# Shaping a minibinder against a DUF4145 domain-containing protein

The target is a DUF4145 domain-containing protein from Pseudomonadota, and the sequence used may represent only one domain of it. Its binding site is largely helical, mixing nonpolar patches with charged side chains and short loops. All structures and binding outcomes described here come from prediction, not measurement.

Target sequence: MYNPVTVTTYPMPDKSNDRPDWIWDLSSIDPQLATILTQTYDAKSTGALILAAVGLRTALDRATEFLKIDPGLSLEKKVDVLKSNGFIGETEAIVLATVANAGNAAAHRGWSPNEPEFRELLTALEQFVARTVVSGKSVYEIAKRIPPRHPRPGKALPE

Starting binder, a 64-residue design with two helices: DDDDDDDDDDELEEMIKNLRKQAKEVIDEIGGKDPHAAEIIENFLKTLKRYLSDKKRRKSWRND

Backbone model:
Amino acid sequence: MYNPVTVTTYPMPDKSNDRPDWIWDLSSIDPQLATILTQTYDAKSTGALILAAVGLRTALDRATEFLKIDPGLSLEKKVDVLKSNGFIGETEAIVLATVANAGNAAAHRGWSPNEPEFRELLTALEQFVARTVVSGKSVYEIAKRIPPRHPRPGKALPE
Amino acid sequence: DDDDDDDDDDELEEMIKNLRKQAKEVIDEIGGKDPHAAEIIENFLKTLKRYLSDKKRRKSWRND
Repeated sequence: MYNPVTVTTYPMPDKSNDRPDWIWDLSSIDPQLATILTQTYDAKSTGALILAAVGLRTALDRATEFLKIDPGLSLEKKVDVLKSNGFIGETEAIVLATVANAGNAAAHRGWSPNEPEFRELLTALEQFVARTVVSGKSVYEIAKRIPPRHPRPGKALPE
Repeated sequence: DDDDDDDDDDELEEMIKNLRKQAKEVIDEIGGKDPHAAEIIENFLKTLKRYLSDKKRRKSWRND
């Protein structure tokens, strides 16, 4: 038997150190989110941080729609729902709400974060998307293969 | 009512129109110096506008 190992190389390692490798996987999961994120990274690379901050907000909003959060809610309320549903804790909720507020400030008031501030917001969004959208698909497939747990025997409480 | 999500998205859509107009002026100025950056900015504004228009349509369906 002959099985050639063909490595399909993407040109991403040379120019994509500023973005995670899973962006390529995202295009097969949610192409619209992948496009928004890719173009956010591209805008950041040109120094257009106002536009990039709007992009972060838009990517977060798209991720919440992927997760079936009500599209009629404000993004800030969607972050509250993410916390209530257990997708995120209090600290992550504060940071993601800041992503939403920074994007609104950029869009409405022409304000932008500086590069270190943008990097912090971007990192938070990256971790959220990777965990909930990218890894969530993988975990869902694992969950389908886990055998049903045996019913726990009713414990007598003889005490 | 005053917390209606349409306010955020409607203003964002209008601001994207304004950003696109302002960016067109900047793109015309820098396009001969950095046409790659100009293309990136234009394409992203187009993507953002399309996303928000599609979202507004989905919210209208749900409100009805």

Each variant introduces swaps into the parent sequence, meaning the best binder found up to that point, and is compared with it.

## 1. M15Y and F44V

The computed result for M15Y with F44V is weaker binding, so the parent sequence stays. Binder Phe44, in helix 2, lies against target Gln39, Thr40, Ala43, Leu51 and Gly55, whereas valine reaches only Gln39 and Leu51. In helix 1, tyrosine keeps methionine's contact with target Ala107. The shrunken contact at 44 is the likelier cause, though neither swap is isolated.

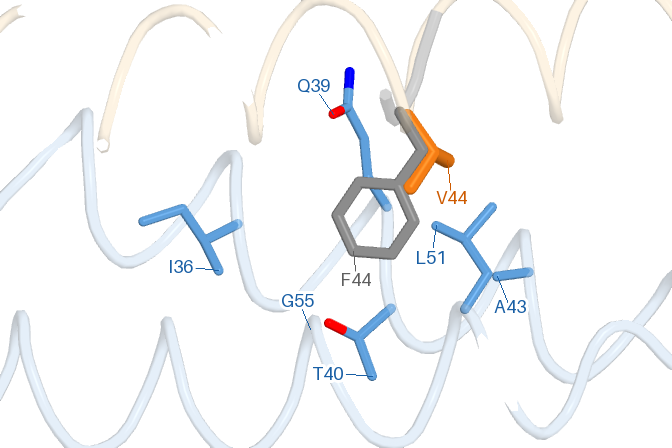
F44V beside target Gln39, Ala43 and Leu51, with the old side chain gray, the new one orange and target residues blue. Dashes in these pictures mark polar contacts in a single prediction; a bond that most other predictions lack is treated as absent in the text.

## 2. D3Y, M15V and K55R

With D3Y, M15V and K55R, predicted affinity holds, and the swaps are set aside. Binder Arg55 keeps lysine's salt bridge to target Asp61 and adds bonds to Glu65 and the Pro71 backbone, but remains near the like-charged Lys78. Binder Val15 touches target Val54 as well as Ala107, while binder position 3 loses its backbone hydrogen bond to target Lys77. Gains and losses may cancel.

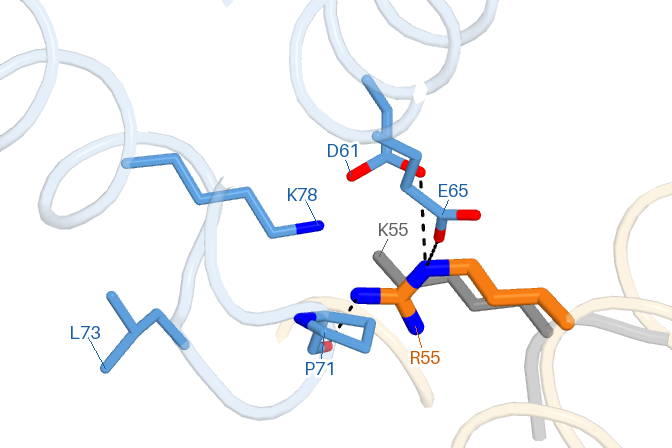
K55R among target Asp61, Glu65, Pro71 and Lys78.

## 3. D3N

The binder with D3N is a predicted hit comparable to the parent sequence, which is retained. This swap in the N-terminal loop removes a charge, and the backbone hydrogen bond to target Lys77 disappears. That bond appears dispensable.

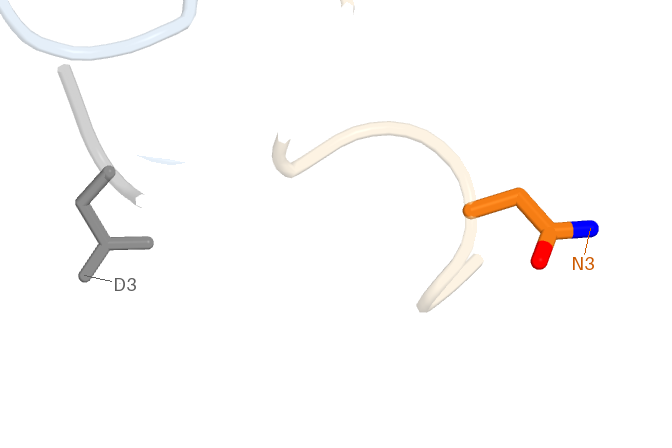
D3N, with the old binder laid onto the new pose and no target residue near enough to draw.

## 4. D8T, T47A and K59I

The variant carrying D8T, T47A and K59I is expected to bind as tightly as the parent sequence and is not kept. Binder Ala47 still touches target Gln39 but lacks threonine's hydrogen-bonding hydroxyl. As the binder repositions, its Phe44 makes a backbone hydrogen bond to that glutamine, perhaps compensating. Binder position 59 moves from target Gly72 to Pro71, and loop position 8 loses only glancing contacts.

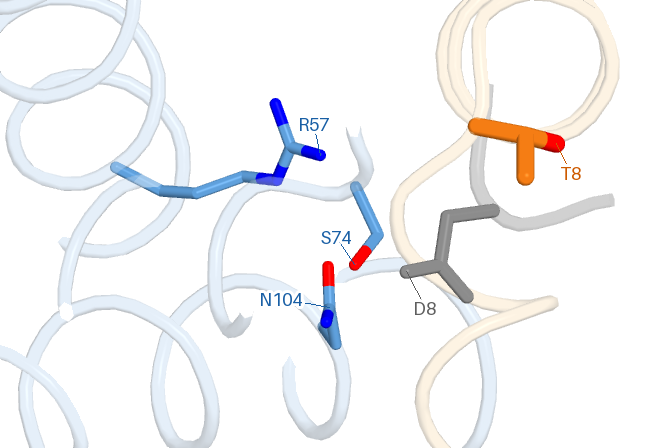
D8T near target Arg57, Ser74 and Asn104.

## 5. N43R, F44Q and T47V

Computed binding for N43R, F44Q and T47V is far weaker, and the variant is discarded. All three helix 2 positions originally face target Gln39. Replacing the broad ring of binder Phe44 with a polar amide is a plausible cause, but the complex cannot be modelled reliably, so new contacts offer no explanation.

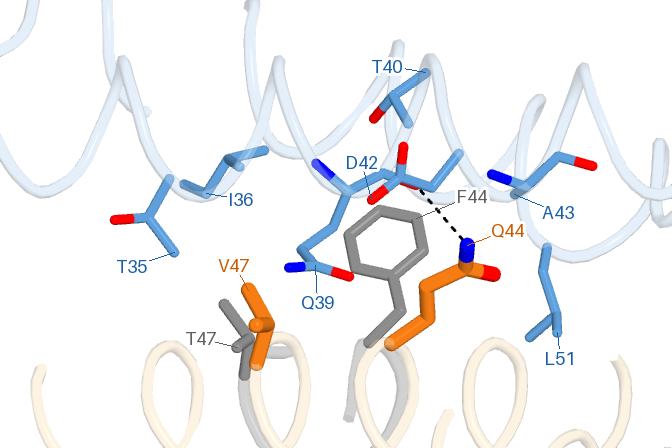
F44Q and T47V beside target Gln39, Thr40, Ala43 and Leu51.

## 6. V26Y and E29A

As a result of V26Y and E29A, predicted affinity increases, and this variant becomes the parent sequence. Neither original helix 1 residue engages the target consistently. In an adjusted pose, the longer binder Tyr26 rests against target Thr46 and Ala48 and hydrogen-bonds to the Thr46 backbone. Binder Ala29 stays clear, which points to tyrosine without proving it responsible.

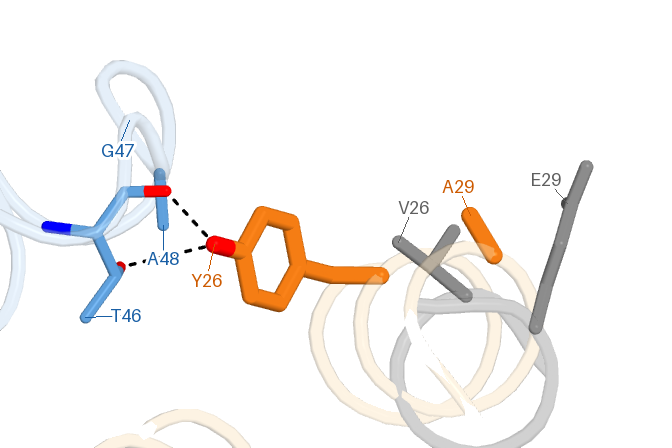
V26Y and E29A near target Thr46, Gly47 and Ala48, with the old binder laid onto the new pose.

## 7. Y26H

The binder with Y26H is a stronger predicted hit and is carried forward. Histidine keeps the bond to the target Thr46 backbone, adds one to its side chain, and lies against Gly47 and Ala48. A compact ring able to donate and accept hydrogen bonds seems well suited to this turn. Contacts also appear farther away, including one between binder Ser60 and target Lys78.

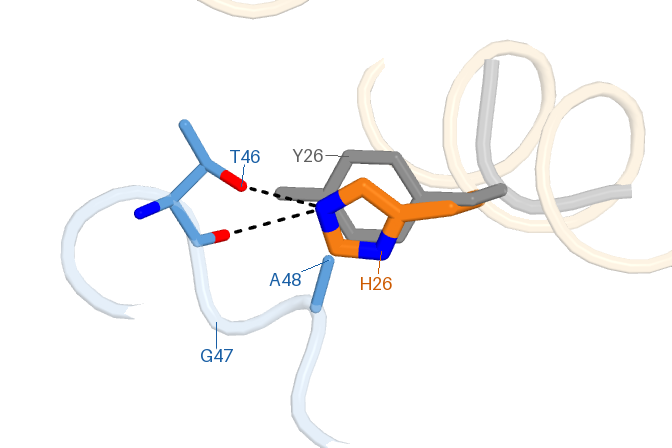
Y26H beside target Thr46, Gly47 and Ala48.

## 8. E11D

The E11D complex is modelled to be as tight as that of the parent sequence, which stays. Either acid at this helix 1 position only grazes target His108, so side-chain length seems to matter little.

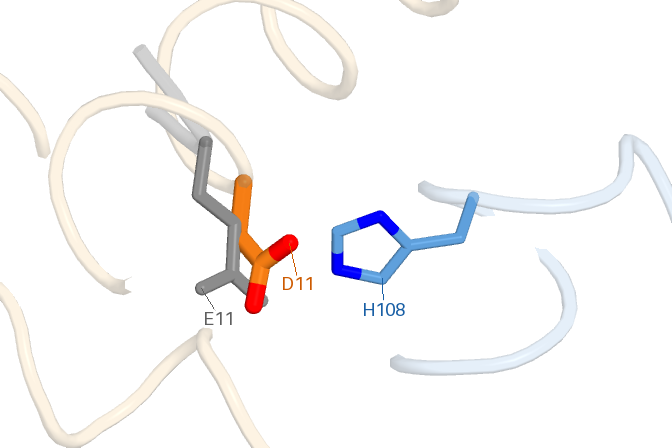
E11D near target His108.

## 9. L48A

Computed binding for L48A is essentially unaltered, and leucine is retained. Alanine gives up the helix 2 leucine's contacts with target Val54 and Thr58. New hydrogen bonds, from binder Glu11 to target His108 and binder Asn18 to the target Ala107 backbone, may offset the loss.

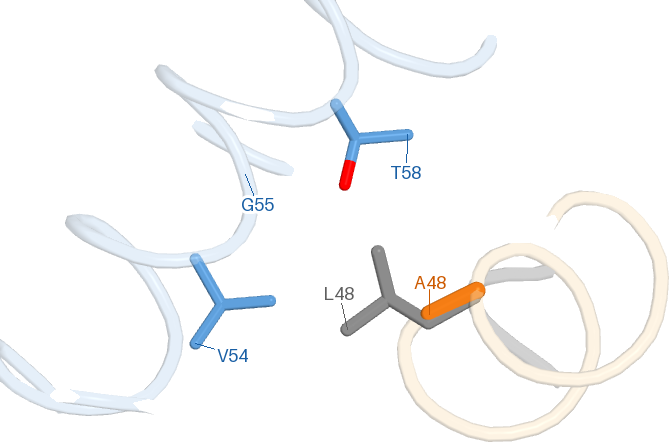
L48A opposite target Val54, Gly55 and Thr58.

## 10. N18H, F44L and W61Y

With N18H, F44L and W61Y, predicted affinity decreases, and the swaps are dropped. The binder settles differently, and its Leu44, like valine earlier, reaches only target Gln39 and Leu51. Binder Tyr61 loses tryptophan's contacts with target Val54, Arg57, Thr58 and His108. Binder His18 touches target Ala107 and His108 but forfeits asparagine's hydrogen bond to the His108 backbone. Any of these losses could contribute.

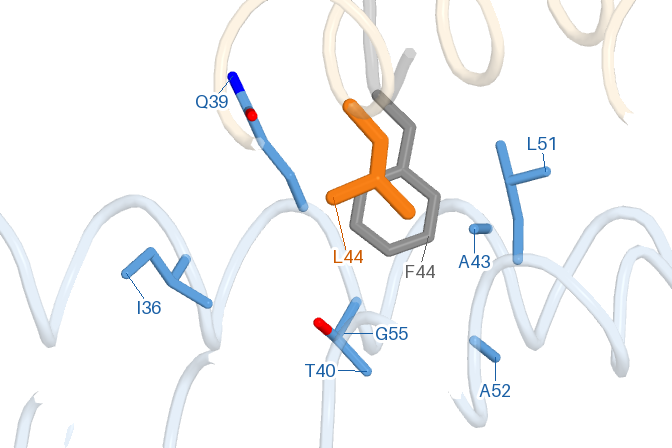
F44L among target Gln39, Thr40, Ala43, Leu51 and Gly55.

## 11. Y51D

The binder with Y51D is a comparable hit in the prediction and is not adopted. Binder Tyr51, in helix 2, spans target Gln32, Ile36, Thr58, Asp61 and Arg62, with hydrogen bonds to Asp61, Glu65 and the Arg62 backbone. Aspartate keeps the Thr58 contact and forms a salt bridge with Arg62. Charge pairing may make up for the missing ring.

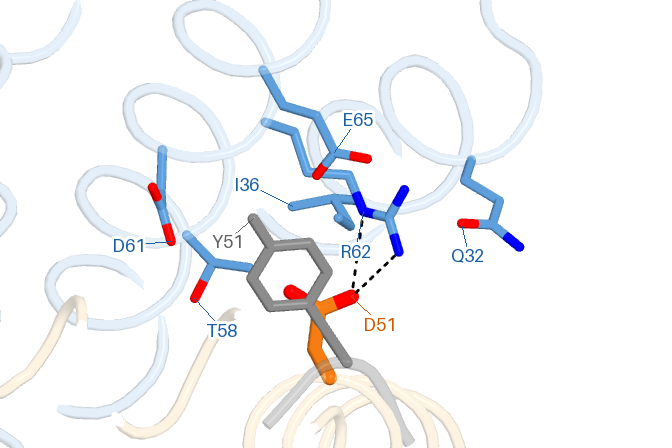
Y51D among target Thr58, Asp61, Arg62 and Glu65.

## 12. D7V and L45D

The D7V and L45D variant is expected to bind as tightly as the parent sequence, which is unchanged. Neither loop position 7 nor helix 2 position 45 holds a lasting target contact before or after, which probably explains the tolerance.

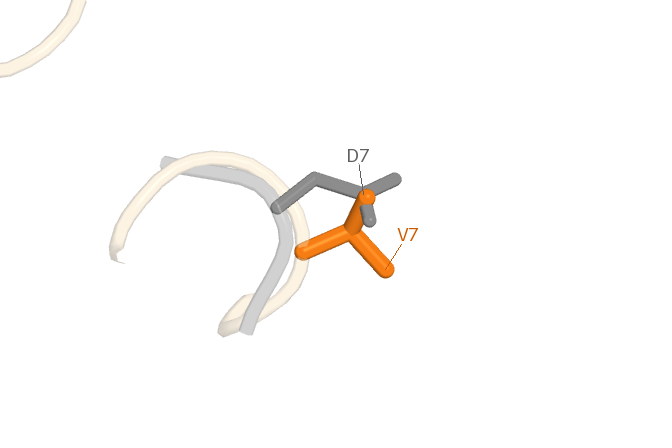
D7V, with no target residue within drawing range.

## 13. N18D, L48D and K56P

The computed result for N18D, L48D and K56P is much weaker binding, so the variant is rejected. No dependable pose emerges, leaving the cause uncertain. Binder Asp48 would put a charge where leucine meets target Val54 and Thr58, and binder Asp18 could not donate a side-chain hydrogen bond to the target His108 backbone. Proline, replacing a lysine that touches target Pro71, could distort helix 2.

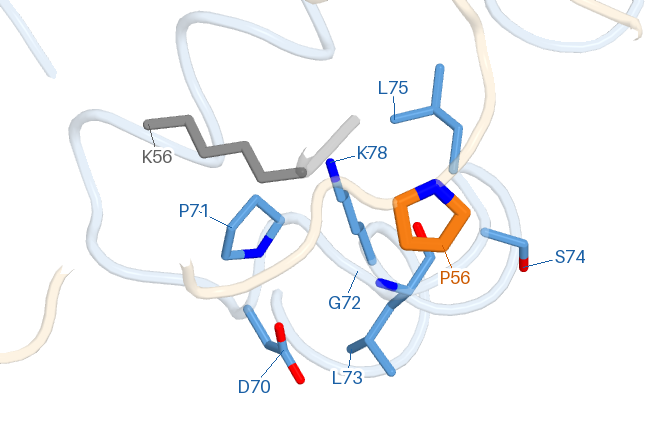
K56P near target Pro71 and Gly72, with the variant laid onto the earlier design's pose.

## 14. L19H and D64N

As a result of L19H and D64N, predicted affinity falls sharply, and the parent sequence stands. Binder Leu19, in helix 1, contacts target Val54 and Ala107. Histidine meets Ile50 and Leu51 instead, the binder moves, and its Met15 and Asn18 lose hold of target His108. Terminal binder Asp64 makes only faint contacts to begin with, so a polar ring on a nonpolar patch is the likelier problem.

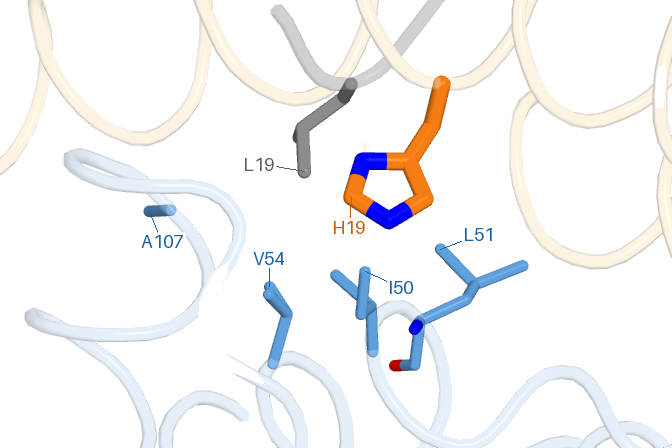
L19H among target Ile50, Leu51, Val54 and Ala107.

## 15. D6E and D7V

The binder with D6E and D7V is a predicted hit on a par with the parent sequence and is set aside. Neither loop position engages the target in either form. Binder Asn18 moves its hydrogen bond from the backbone of target His108 to that of Ala107, with no evident net effect.

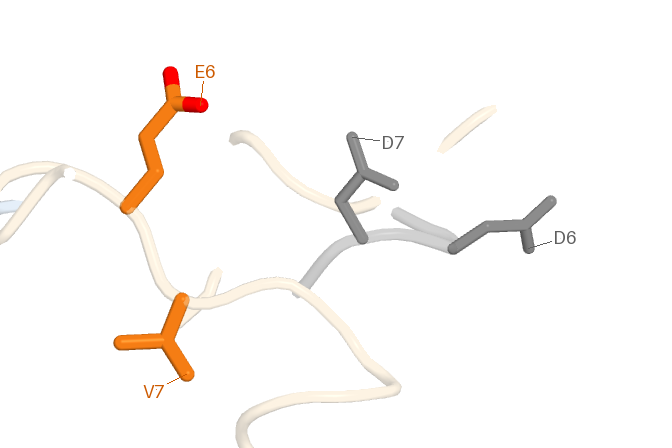
D6E and D7V, with the old binder laid onto the new pose and no target residue close enough to show.

## 16. D7V, L19I and L52Y

The variant with D7V, L19I and L52Y is predicted to bind more tightly and becomes the parent sequence. In a changed pose, binder Tyr52 hydrogen-bonds to target Arg57 and Thr58 and leans on the latter, whereas leucine had no consistent partner. Binder Ile19 keeps a nonpolar contact with target Val54 but leaves Ala107. Binder Val7 now pairs backbone to backbone with target Gly72. D7V brought no gain in earlier combinations, so the other swaps probably matter, but none can be credited alone.

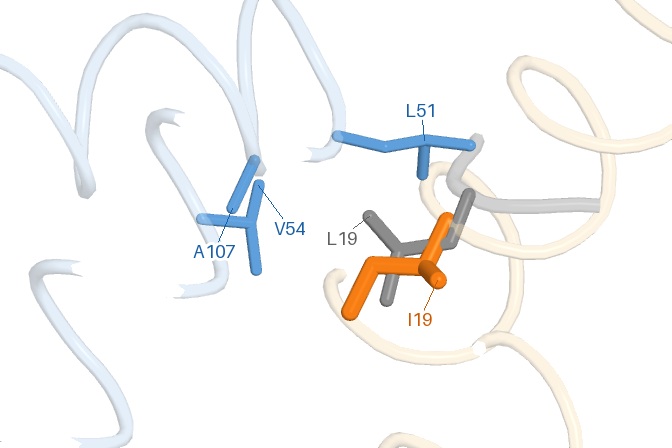
L19I beside target Leu51, Val54 and Ala107.

## 17. H36T and F44E

Computed binding for H36T with F44E is far weaker, and neither swap is kept. Binder position 36 stays off the target throughout. Binder Glu44 retains only target Gln39 and Leu51, bringing a charge to a largely nonpolar surface, probably at considerable cost. Binder Arg62 also loses its salt bridge to target Asp70.

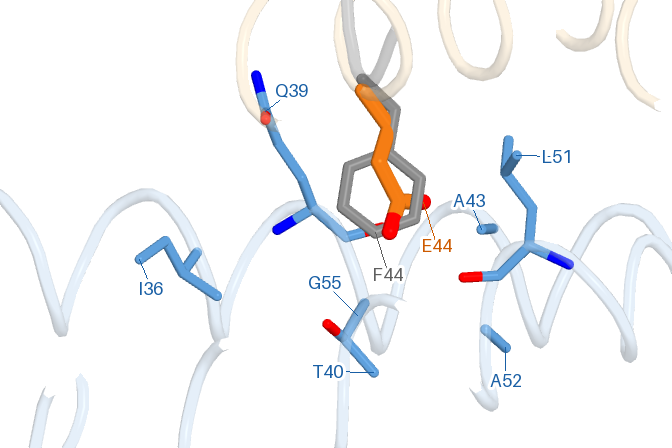
F44E among target Gln39, Thr40, Ala43, Leu51 and Gly55.

## 18. H26Y and F44E

With H26Y and F44E, predicted affinity decreases, and the parent sequence remains. Binder Glu44 now touches only target Gln39. Binder Tyr26 preserves the hydrogen bonds to target Thr46 but loses Gly47. Both swaps may contribute, and the contacts do not explain why the decline is milder than in variant 17.

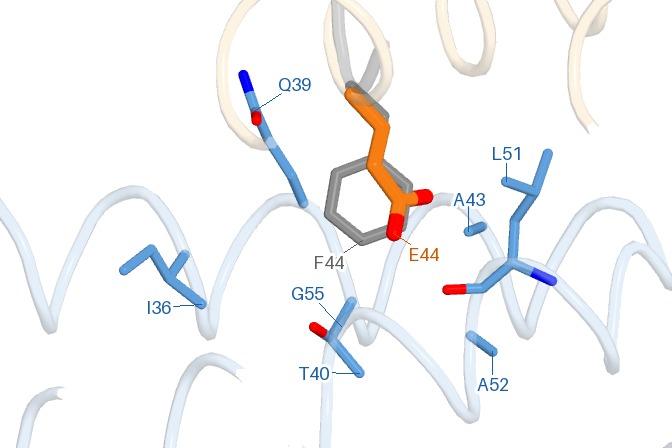
F44E opposite target Gln39, Ala43 and Leu51.

## What the target asks of a binder

The best design is variant 16, which differs from the start by D7V, L19I, V26H, E29A and L52Y. It is predicted to bind far better, with a confidently modelled interface.

Final sequence: DDDDDDVDDDELEEMIKNIRKQAKEHIDAIGGKDPHAAEIIENFLKTLKRYYSDKKRRKSWRND

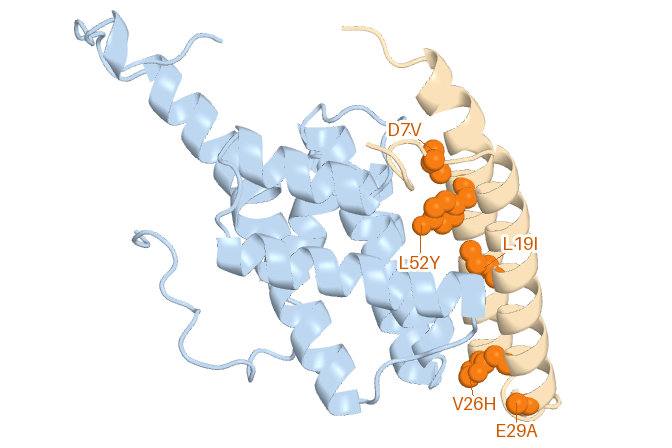
The final complex, with the target pale blue, the binder pale orange and side chains that differ from the start as orange spheres.

The predictions favor a nonpolar center, with phenylalanine at binder position 44 covering the patch around target Ala43, Leu51 and Gly55, and an aliphatic residue at 19 against target Val54. Around it, they favor rings that can hydrogen-bond: histidine at 26 for target Thr46 and, less certainly, tyrosine at 52 for target Arg57 and Thr58. Binder Lys55, Arg58 and Arg62 complement target Asp61, Glu65 and Asp70, although the value of these salt bridges is not isolated. Binder Leu48 and Tyr51 contact the target but tolerate alanine and aspartate, respectively, and the N-terminal loop accepts varied side chains.

The predictions argue most consistently against smaller or polar residues at 44, since every variant lacking that phenylalanine fares worse, though always alongside other swaps. More tentatively, they disfavor histidine at 19 and the combination of acids at 18 and 48 with a proline in helix 2.